Side-chain swaps in an antibody Fv modelled against mannose-1-phosphate guanylyltransferase RfbM

The target is an archaeal mannose-1-phosphate guanylyltransferase, RfbM, or possibly one domain of it. The site consists mostly of loops, including a stretch near the C-terminus, with a small contribution from a strand.

Target sequence: MSLVRRDSEVGREQAAGARKTYIQWLIDRRDGAPNFELRKFTLEPGGEIPAHLHPDIEHEQYVLRGEYTITLDGKPYKVGPGTAIFIPANTVHSYRNDGDEPAEFLCIIPRREKYGVVWVEEERGSR

Starting Fv: VH: EVQLVQSGAEVKKPGESLKISCKGSGYKSKRPSIGWVRQMPGKGLEWMGMIFIEESYTRYSPSFQGQVTISADKSITTAYLQWSSLKASDTAMYYCARVRRFDGQFVVDPWGQGTLVTVSS VL: DIVMTQTPLSSPVTLGQPASISCRSSQSLLSNDGSSRLSWLQQRPGQPPRLLIYKASSRFSGVPDRFSGSGAGTDFTLKISRVEAEDVGVYYCMQHLNFQATFGGGTKVEIK

Here is the predicted structure of the unmutated complex.
């Protein structure tokens, strides 16, 4: 069934593995969405999502408010409102809000029964 | 130094089950991941799939999906490769190898010593 | 599936002379940072493979400087500047985009 709601009607929760970072599941499988899930992230000042990847999930993101740094496979980008971001599956990515204002972005993922998150640790030396 | 030690050689008959192991030691990371590679006699290398051990998340190459099971026991940092019903065409050397983040990329290093599986009537 | 095509299949070489091995992928192997996700492996007789080159051109730790890799995107080359007896074996290129690796067919290097 069709659905229209304001994001204020959707509960805000701590994003898993992150600090000072919150997620709202705006439209997802519980609403009957068959192919995609739409999420809104809020990075408060000092917010961070550490380096990670998803083997089976791409992200399409759009920045709504504020500025933050997204690092994609080691390359940092400072992004602000109106910026579109494509993150292919298996891309190591991280987020950091070094500013003093909240930043917000939309994130669309394909629907999966269960998706993996692999938190990444950089190793030094040959072995 | 990370080392991967595989279980010993196996001689089996068609239709039997088998589970071989790859035990890792010396990890500096708490999140090891292990790939499995087949090498048929006199042939090249074939990627079978891999597992992210801590997450219990597996990926299979399409030709091996449904043909084998990759699993792990994270309490002993051991990955497994398992067949429910072996075929003669499964006769091969099987390697495990670590998939790890190094210098901004994933590399496949180190490799286990290999497990020879012989399936014959 | 990304197909890796490797030539030659066999490279008999006089001791002390160079060897050159080509690898072509069916798709670009570039990643977001501009590096190529291409590795070269060496498999000596009776041994497991070992990593020689990653990022198309970076030598892995402990690999002699007579081994060098070059190329980007779809076309790659491994060179051995002066082949030694211990270099006998089979060399594979390997791509590892999306954790679904594929290998070239292998190139046997041997002393003639």
């Amino acid at each position: 069934m069709s659905l229209v709601r304001r994001d204020s009607e959707v509960g805000r929760e701590q994003a898993a593995g992150a600090r000072k970072t919150y997620i709202q599941w705006l439209i997802d499988r519980r609403d009957g969405a068959p192919n995609f899930e739409l999420r809104k992230f809020t990075l408060e000042p000092g917010g961070e999502i550490p380096a990670h990847l998803h083997p089976d999930i791409e992200h399409e993101q759009y920045v709504l408010r504020g500025e933050y740094t997204i690092t994609l496979d080691g390359k940092p980008y400072k992004v602000g409102p109106g910026t579109a971001i494509f993150i292919p599956a298996n891309t190591v990515h991280s987020y950091r809000n070094d500013g003093d204002e909240p930043a917000e972005f939309l994130c669309i993922i394909p629907r999966r029964e269960k998706y993996g998150v692999v938190w990444v640790e950089e190793e030094r030396g040959s072995r | 130094e990370v080392q991967l030690v595989q279980s010993g050689a196996e001689v089996k008959k068609p239709g039997e089950s088998l589970k071989i192991s790859c035990k890792g030691s010396g990890y500096k990371s708490k999140r090891p991941s292990i790939g499995w590679v087949r090498q048929m006699p006199g042939k090249g290398l074939e990627w079978m799939g891999m597992i992210f051990i801590e997450e219990s998340y597996t990926r299979y190459s399409p030709s091996f999906q449904g043909q084998v099971t990759i699993s792990a026991d994270k309490s002993i940092t051991t990955a497994y490769l398992q067949w429910s019903s072996l075929k003669a065409s499964d006769t091969a050397m099987y390697y495990c190898a670590r998939v790890r983040r190094f210098d901004g990329q994933f590399v496949v290093d180190p490799w286990g010593q290999g497990t020879l599986v012989t399936v014959s009537s | 599936d990304i197909v890796m095509t490797q030539t030659p299949l066999s490279s008999p070489v006089t001791l002390g002379q160079p060897a050159s091995i080509s690898c072509r992928s069916s798709q670009s192997l570039l990643s977001n940072d501009g590096s190529s996700r291409l590795s070269w492996l060496q498999q000596r007789p009776g041994q497991p493979p070992r990593l020689l080159i990653y990022k198309a051109s970076s030598r892995f730790s402990g690999v002699p400087d007579r081994f060098s890799g070059s190329g980007a995107g779809t076309d790659f080359t491994l060179k051995i500047s002066r082949v030694e007896a211990e270099d006998v074996g089979v060399y594979y290129c390997m791509q590892h985009l999306n954790f679904q690796a594929t290998f070239g067919g292998g190139t046997k290097v041997e002393i003639k």

Every structure and outcome described here is computed, and no binding has been measured. Binder residues carry the prefix H: for the heavy chain or L: for the light chain, and residues without a prefix belong to the target. Numbering runs sequentially along each chain and follows no antibody scheme. Each mutant is made from, and compared with, the best design so far, called the baseline.

The first mutant combines H:F102L in CDR-H3 with L:F99L in CDR-L3 and scores far above the start. The starting Fv cannot be placed reliably on the target, whereas H:Leu102 now rests against Glu123 and Arg124, and L:Leu99 against Leu53 and Asn90. Leucine may fit where a rigid ring is too bulky, although the two swaps cannot be judged separately. Both enter the baseline.

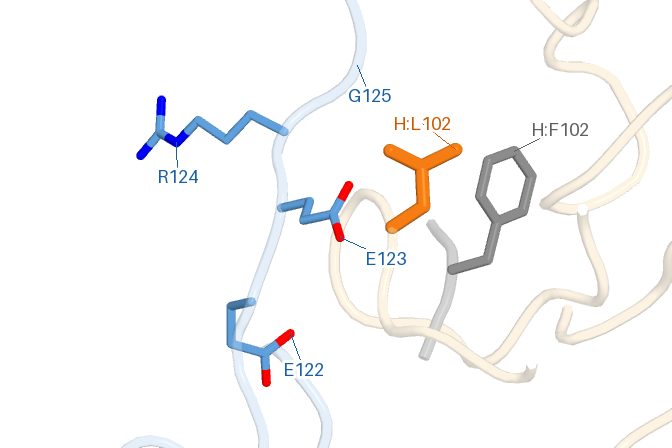
H:F102L beside Glu122, Glu123, Arg124 and Gly125, with the old side chain in gray, the new one in orange and target residues in blue. These views use one predicted model apiece and draw its polar contacts as dashes; the description keeps to bonds found in a majority of the models.

With H:S33N and L:D33S, the modelled interface deteriorates. Neither serine nor asparagine at H:33, in CDR-H1, makes a lasting contact, and both residues at L:33, in CDR-L1, only graze Asp73, Gly74 and Lys75. Nearby, L:Ser31 loses its hydrogen bonds to Asp73, and L:Asn32 its bond to the Leu72 backbone. CDR-L1 may have shifted, though this need not be the cause of the decline.

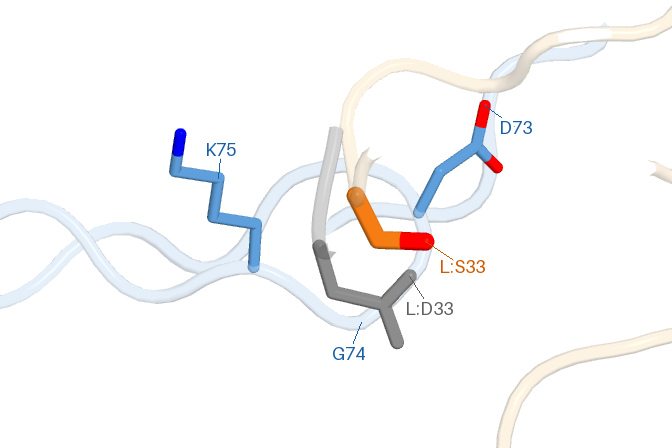
L:D33S with target residues Asp73, Gly74 and Lys75.

Pairing H:Y57F in CDR-H2 with H:R100F in CDR-H3 gives a mutant that scores below the baseline. The ring at H:57 still lies against Pro55 and Val118. H:Phe100 meets Glu121 and Glu123 but cannot replace the arginine's salt bridge to Glu123. Placing a nonpolar ring among carboxylates is the likelier cost, and new bonds from H:Arg59 to Asn90 and from H:Arg98 and H:Arg101 to Glu121 do not rescue the mutant.

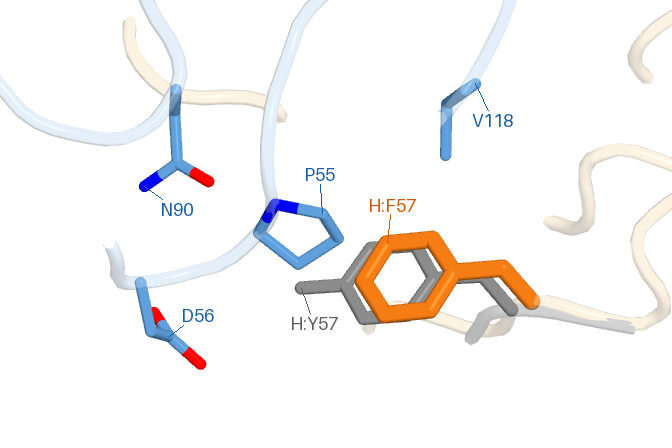
H:Y57F with Pro55, Asp56, Asn90 and Val118 of the target.

The mutant carrying H:K30G and L:D33S also scores below the baseline. Position H:30, in CDR-H1, only brushes Glu121 before and after, while L:Ser33 settles against Lys75. L:Ser31 again loses its bonds to Asp73, and H:Arg59 trades its salt bridge with Asp56 for a hydrogen bond to Asn90. The two mutants containing L:D33S cast suspicion on that swap, but neither isolates it.

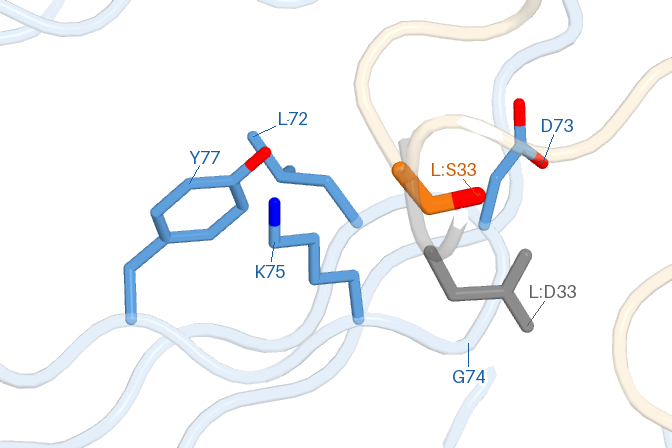
L:D33S alongside Leu72, Asp73, Gly74, Lys75 and Tyr77.

When H:R100Y is combined with L:R37S, the modelled interface deteriorates sharply. In the baseline, H:Arg100 forms a salt bridge with Glu123, and L:Arg37 of CDR-L1 forms one with Asp73. The mutant has no dependable docking arrangement, plausibly because it gives up charge pairing at separate acidic parts of the site.

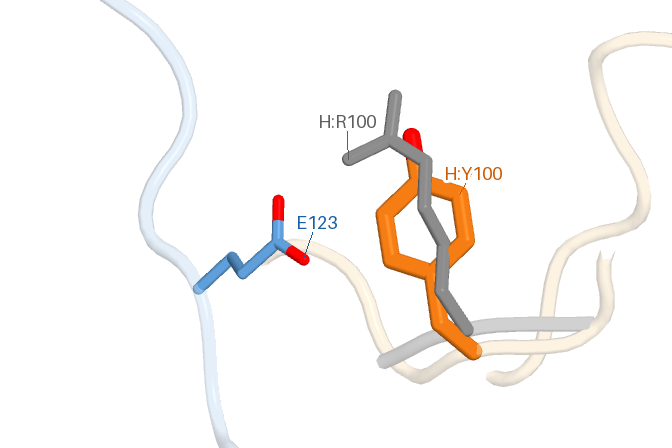
H:R100Y near Glu123, with the mutant laid onto the baseline's pose.

H:Y57R together with L:N98Q scores far below the baseline. H:Tyr57 normally covers Pro55 and Val118, and L:Asn98 of CDR-L3 makes glancing contact with Ala89 and Asn90. The mutant's position is too uncertain to assign new contacts. A long, charged arginine may suit the nonpolar patch poorly, but the longer amide at L:98 could also contribute.

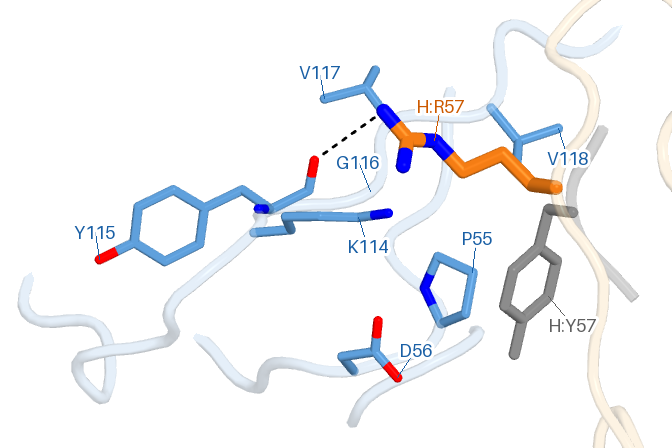
H:Y57R with Pro55, Asp56 and the target stretch from Lys114 to Val118.

The modelled interface deteriorates with H:Y57T and H:D103K. Threonine keeps the contact with Val118 but no longer reaches Pro55. In CDR-H3, H:Lys103 retains the main-chain hydrogen bond to Glu123 but loses the aspartate's packing against Arg124 and its bond to the Gly125 backbone. A positive charge beside Arg124 is probably unfavorable, although the cost cannot be divided between the swaps.

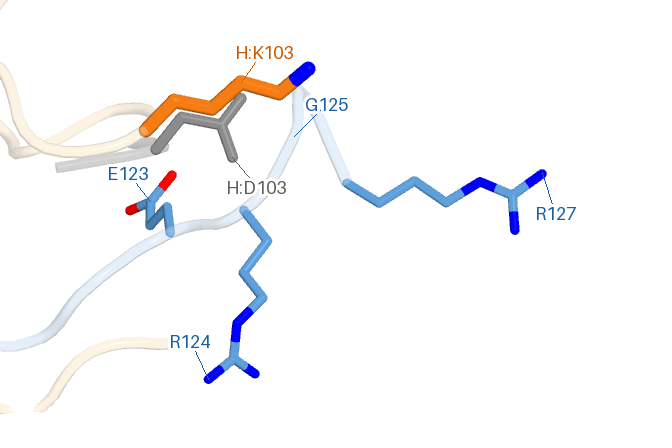
H:D103K among Glu123, Arg124, Gly125 and Arg127.

Introducing H:R31E and H:R100K yields a mutant that scores far below the baseline. H:Arg31 of CDR-H1 lies against Trp119, whereas the glutamate finds no steady partner. H:Lys100 preserves the salt bridge to Glu123, which points toward H:31 as the larger problem. Arginine generally pairs well with an aromatic face, while glutamate brings negative charge toward an already acidic segment.

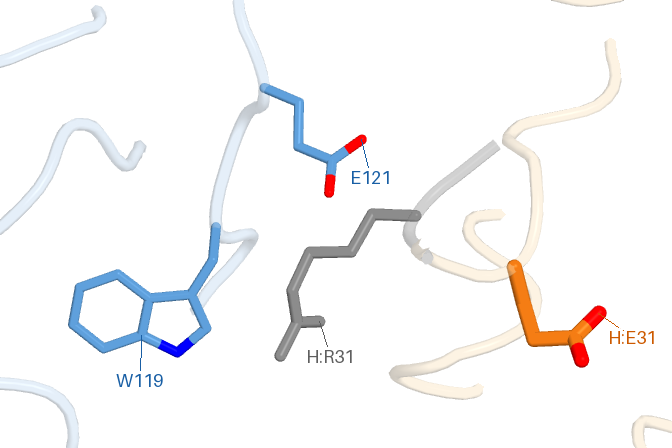
H:R31E with target residues Trp119 and Glu121.

The light-chain pair L:R37L and L:L99E makes the modelled interface deteriorate severely, leaving no well-defined complex. Leucine cannot reproduce the salt bridge from L:Arg37 to Asp73, and glutamate puts a charge where L:Leu99 meets Leu53 and Asn90. Either mismatch could account for the result.

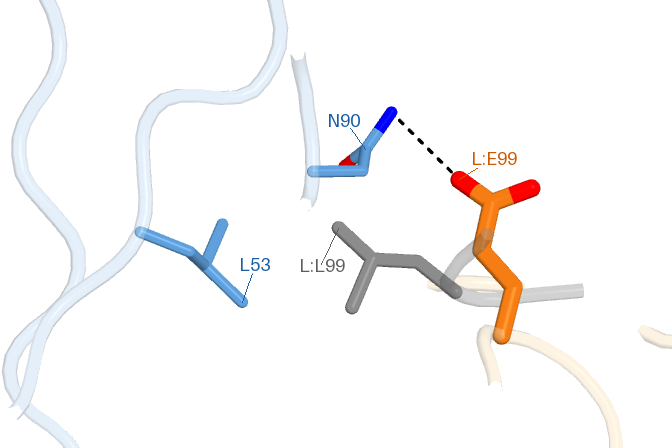
L:L99E next to Leu53 and Asn90.

On its own, H:D103Q scores far below the baseline. The aspartate bonds to the backbones of Glu123 and Gly125 and sits against Arg124, and with glutamine the Fv is no longer placed reliably. A short acidic side chain therefore seems preferred here. The contacts do not explain why the earlier lysine mutant keeps a defined pose while this one does not.

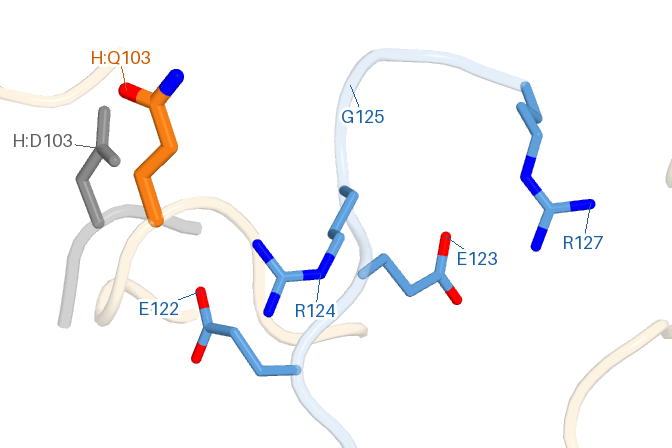
H:D103Q with Glu122, Glu123, Arg124, Gly125 and Arg127.

The single swap H:F106L in CDR-H3 causes a large deterioration of the modelled interface. H:Phe106 spans Leu53 and Val92, and no trustworthy pose emerges with leucine. Since both side chains are hydrophobic, the ring's reach or flat shape is probably what matters, whether for covering this patch or for supporting the loop.

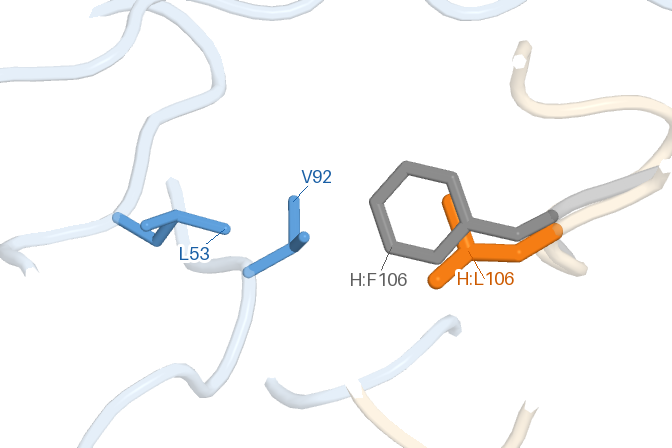
H:F106L near Leu53 and Val92, with the mutant superimposed on the baseline's pose.

A mutant with H:F52L and L:N98E scores far below the baseline, and its placement is unresolved. The first swap removes the CDR-H2 ring that contacts Val118, and the second adds a charge at the edge of Ala89 and Asn90. Reduced packing is one possible reason. Another is that L:98 has little room, as both mutants that lengthen it fare badly.

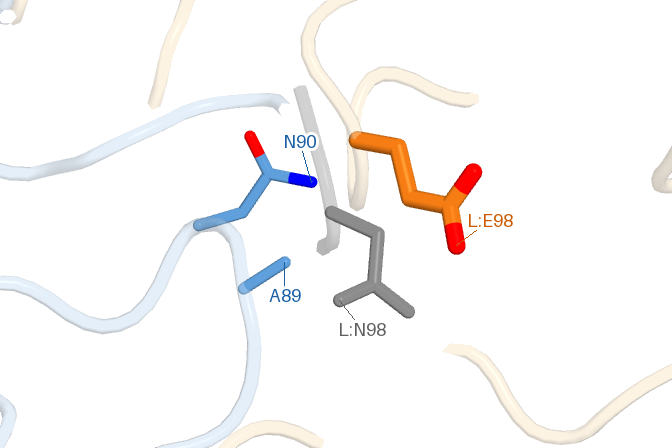
L:N98E beside Ala89 and Asn90.

With L:N32W alone, the modelled interface deteriorates greatly. This CDR-L1 asparagine hydrogen-bonds to the Leu72 backbone and leans on Lys75, whereas the tryptophan mutant has no settled orientation on the target. The bulky indole is probably hard to accommodate so close to the target's main chain.

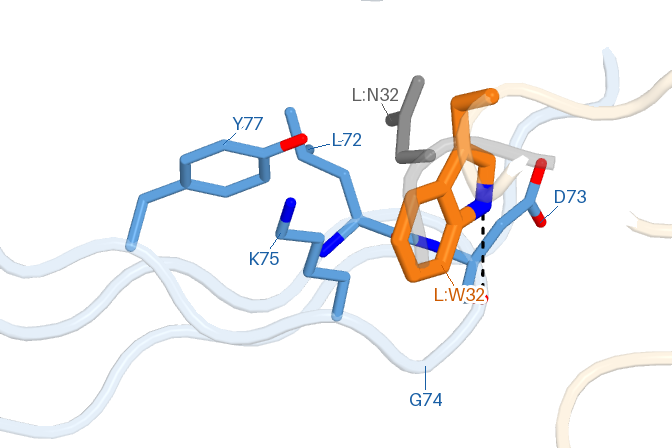
L:N32W with Leu72, Asp73, Gly74, Lys75 and Tyr77.

H:Y57D combined with H:R101Y scores about level with the baseline and is not carried forward. H:Asp57 touches Val118 but loses Pro55, and nearby H:Arg59 gives up its salt bridge to Asp56 while gaining contacts with Pro55 and Asn90. In CDR-H3, H:Tyr101 forfeits a salt bridge to Glu122 and adds packing against Val120. The swaps may each be neutral, or their effects may cancel.

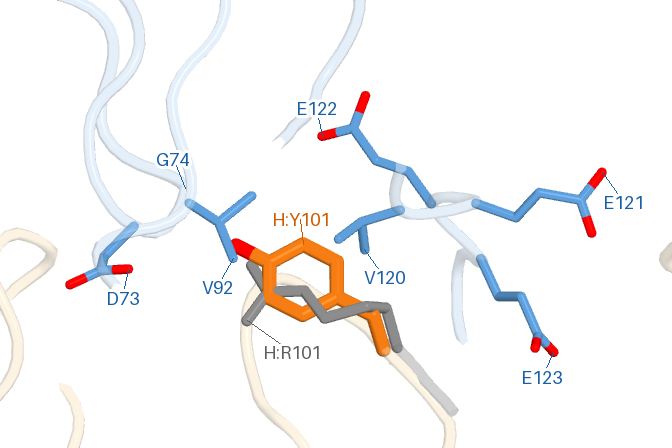
H:R101Y in the double mutant, with Asp73, Gly74, Val92 and Val120 to Glu123.

When H:R101Y is made alone, the modelled interface improves, and this mutant becomes the baseline. Tyrosine keeps the arginine's contacts with Val92 and Glu122 and its main-chain bond to Glu123, and it also reaches Val120. The broader nonpolar contact appears to outweigh the loss of the Glu122 salt bridge and of the hydrogen bonds from L:Ser31 and L:Asn32, which are evidently dispensable here. Comparison with the preceding mutant suggests that H:Y57D carries a cost.

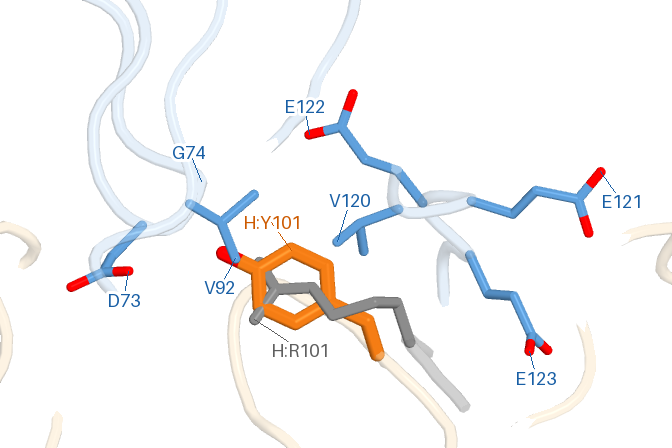
H:R101Y as a single swap, with Asp73, Gly74, Val92 and Val120 to Glu123.

Adding H:Y57F and L:L97S gives a mutant that scores above this baseline, and both swaps are kept. H:Phe57 covers Pro55 and Val118 as tyrosine does, so that contact does not need the hydroxyl. Neither residue at L:97, in CDR-L3, steadily touches the target, but neighboring L:Asn98 gains a hydrogen bond to Asn90, perhaps through a small loop adjustment. Neither swap can be credited alone, though the result supports H:R100F as the liability in the earlier pairing with H:Y57F.

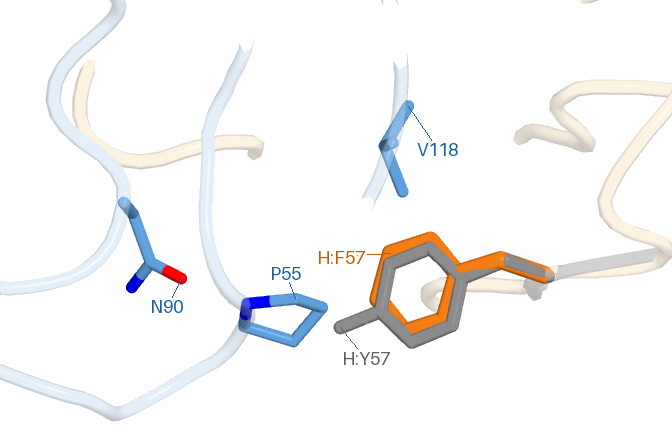
H:Y57F against Pro55, Asn90 and Val118.

The CDR-H2 pair H:E55D and H:F57V scores about the same as the baseline, which is retained. Both shorter side chains still meet Val118, but H:Asp55 lacks the glutamate's hydrogen bond to the Trp119 backbone, and H:Val57 does not reach Pro55. Those contacts thus seem to contribute little in this setting.

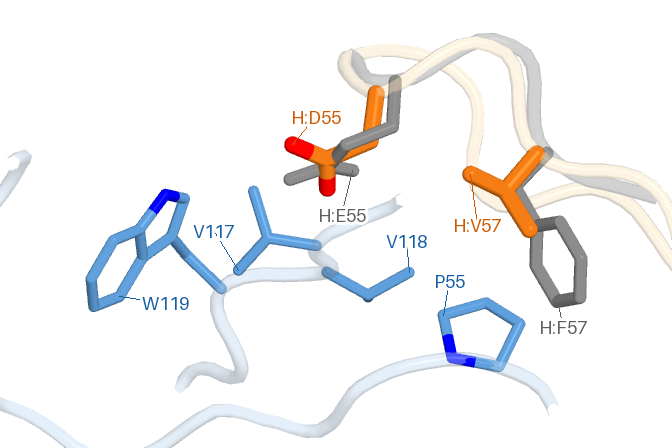
H:E55D and H:F57V with target residues Pro55, Val117, Val118 and Trp119.

The best design overall carries H:Y57F, H:R101Y, H:F102L, L:L97S and L:F99L. It scores far above the start, and its interface is predicted with moderate confidence.

Final Fv: VH: EVQLVQSGAEVKKPGESLKISCKGSGYKSKRPSIGWVRQMPGKGLEWMGMIFIEESFTRYSPSFQGQVTISADKSITTAYLQWSSLKASDTAMYYCARVRYLDGQFVVDPWGQGTLVTVSS VL: DIVMTQTPLSSPVTLGQPASISCRSSQSLLSNDGSSRLSWLQQRPGQPPRLLIYKASSRFSGVPDRFSGSGAGTDFTLKISRVEAEDVGVYYCMQHSNLQATFGGGTKVEIK

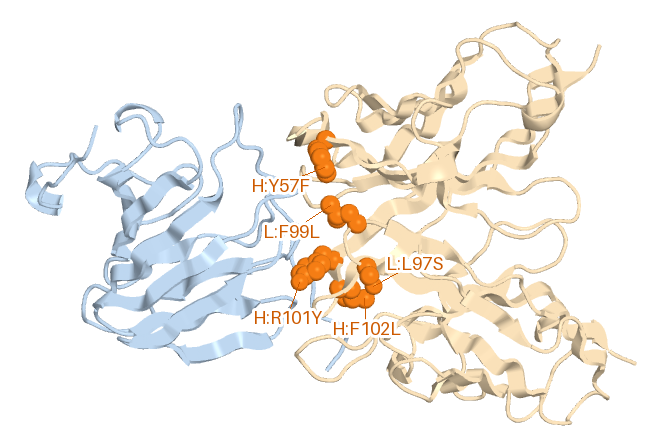
The final complex, with the target in pale blue, the binder in pale orange and side chains that differ from the start as orange spheres.

The predictions favor a binder whose CDR-H3 runs along the target's C-terminal stretch, with main-chain hydrogen bonds from H:101 and H:103 to Glu123. Single swaps give the clearest preferences: tyrosine over arginine at H:101, against Val92, Val120 and Glu122; aspartate over glutamine at H:103, beside Arg124; phenylalanine over leucine at H:106, on Val92; and asparagine over tryptophan at L:32.

Paired swaps give less certain support for leucine at H:102, against Glu123 and Arg124, and at L:99, against Leu53 and Asn90. They also favor positive charges at H:100 and L:37, facing Glu123 and Asp73, and arginine at H:31, on Trp119. In the final model, H:Arg59 and H:Arg98 add salt bridges to Asp56 and Glu123, L:Asn98 bonds to Asn90, and H:Phe52 and H:Phe57 cover Val118, although valine appears tolerated at H:57.

The predictions argue against removing the charges that face Asp73 and Glu123, placing glutamate at H:31 or L:99, putting a charge at H:57, or enlarging L:32 or L:98. A salt bridge is not always the preferred contact, however. At H:101, where valines adjoin the acidic stretch, the models favor an aromatic side chain that covers them.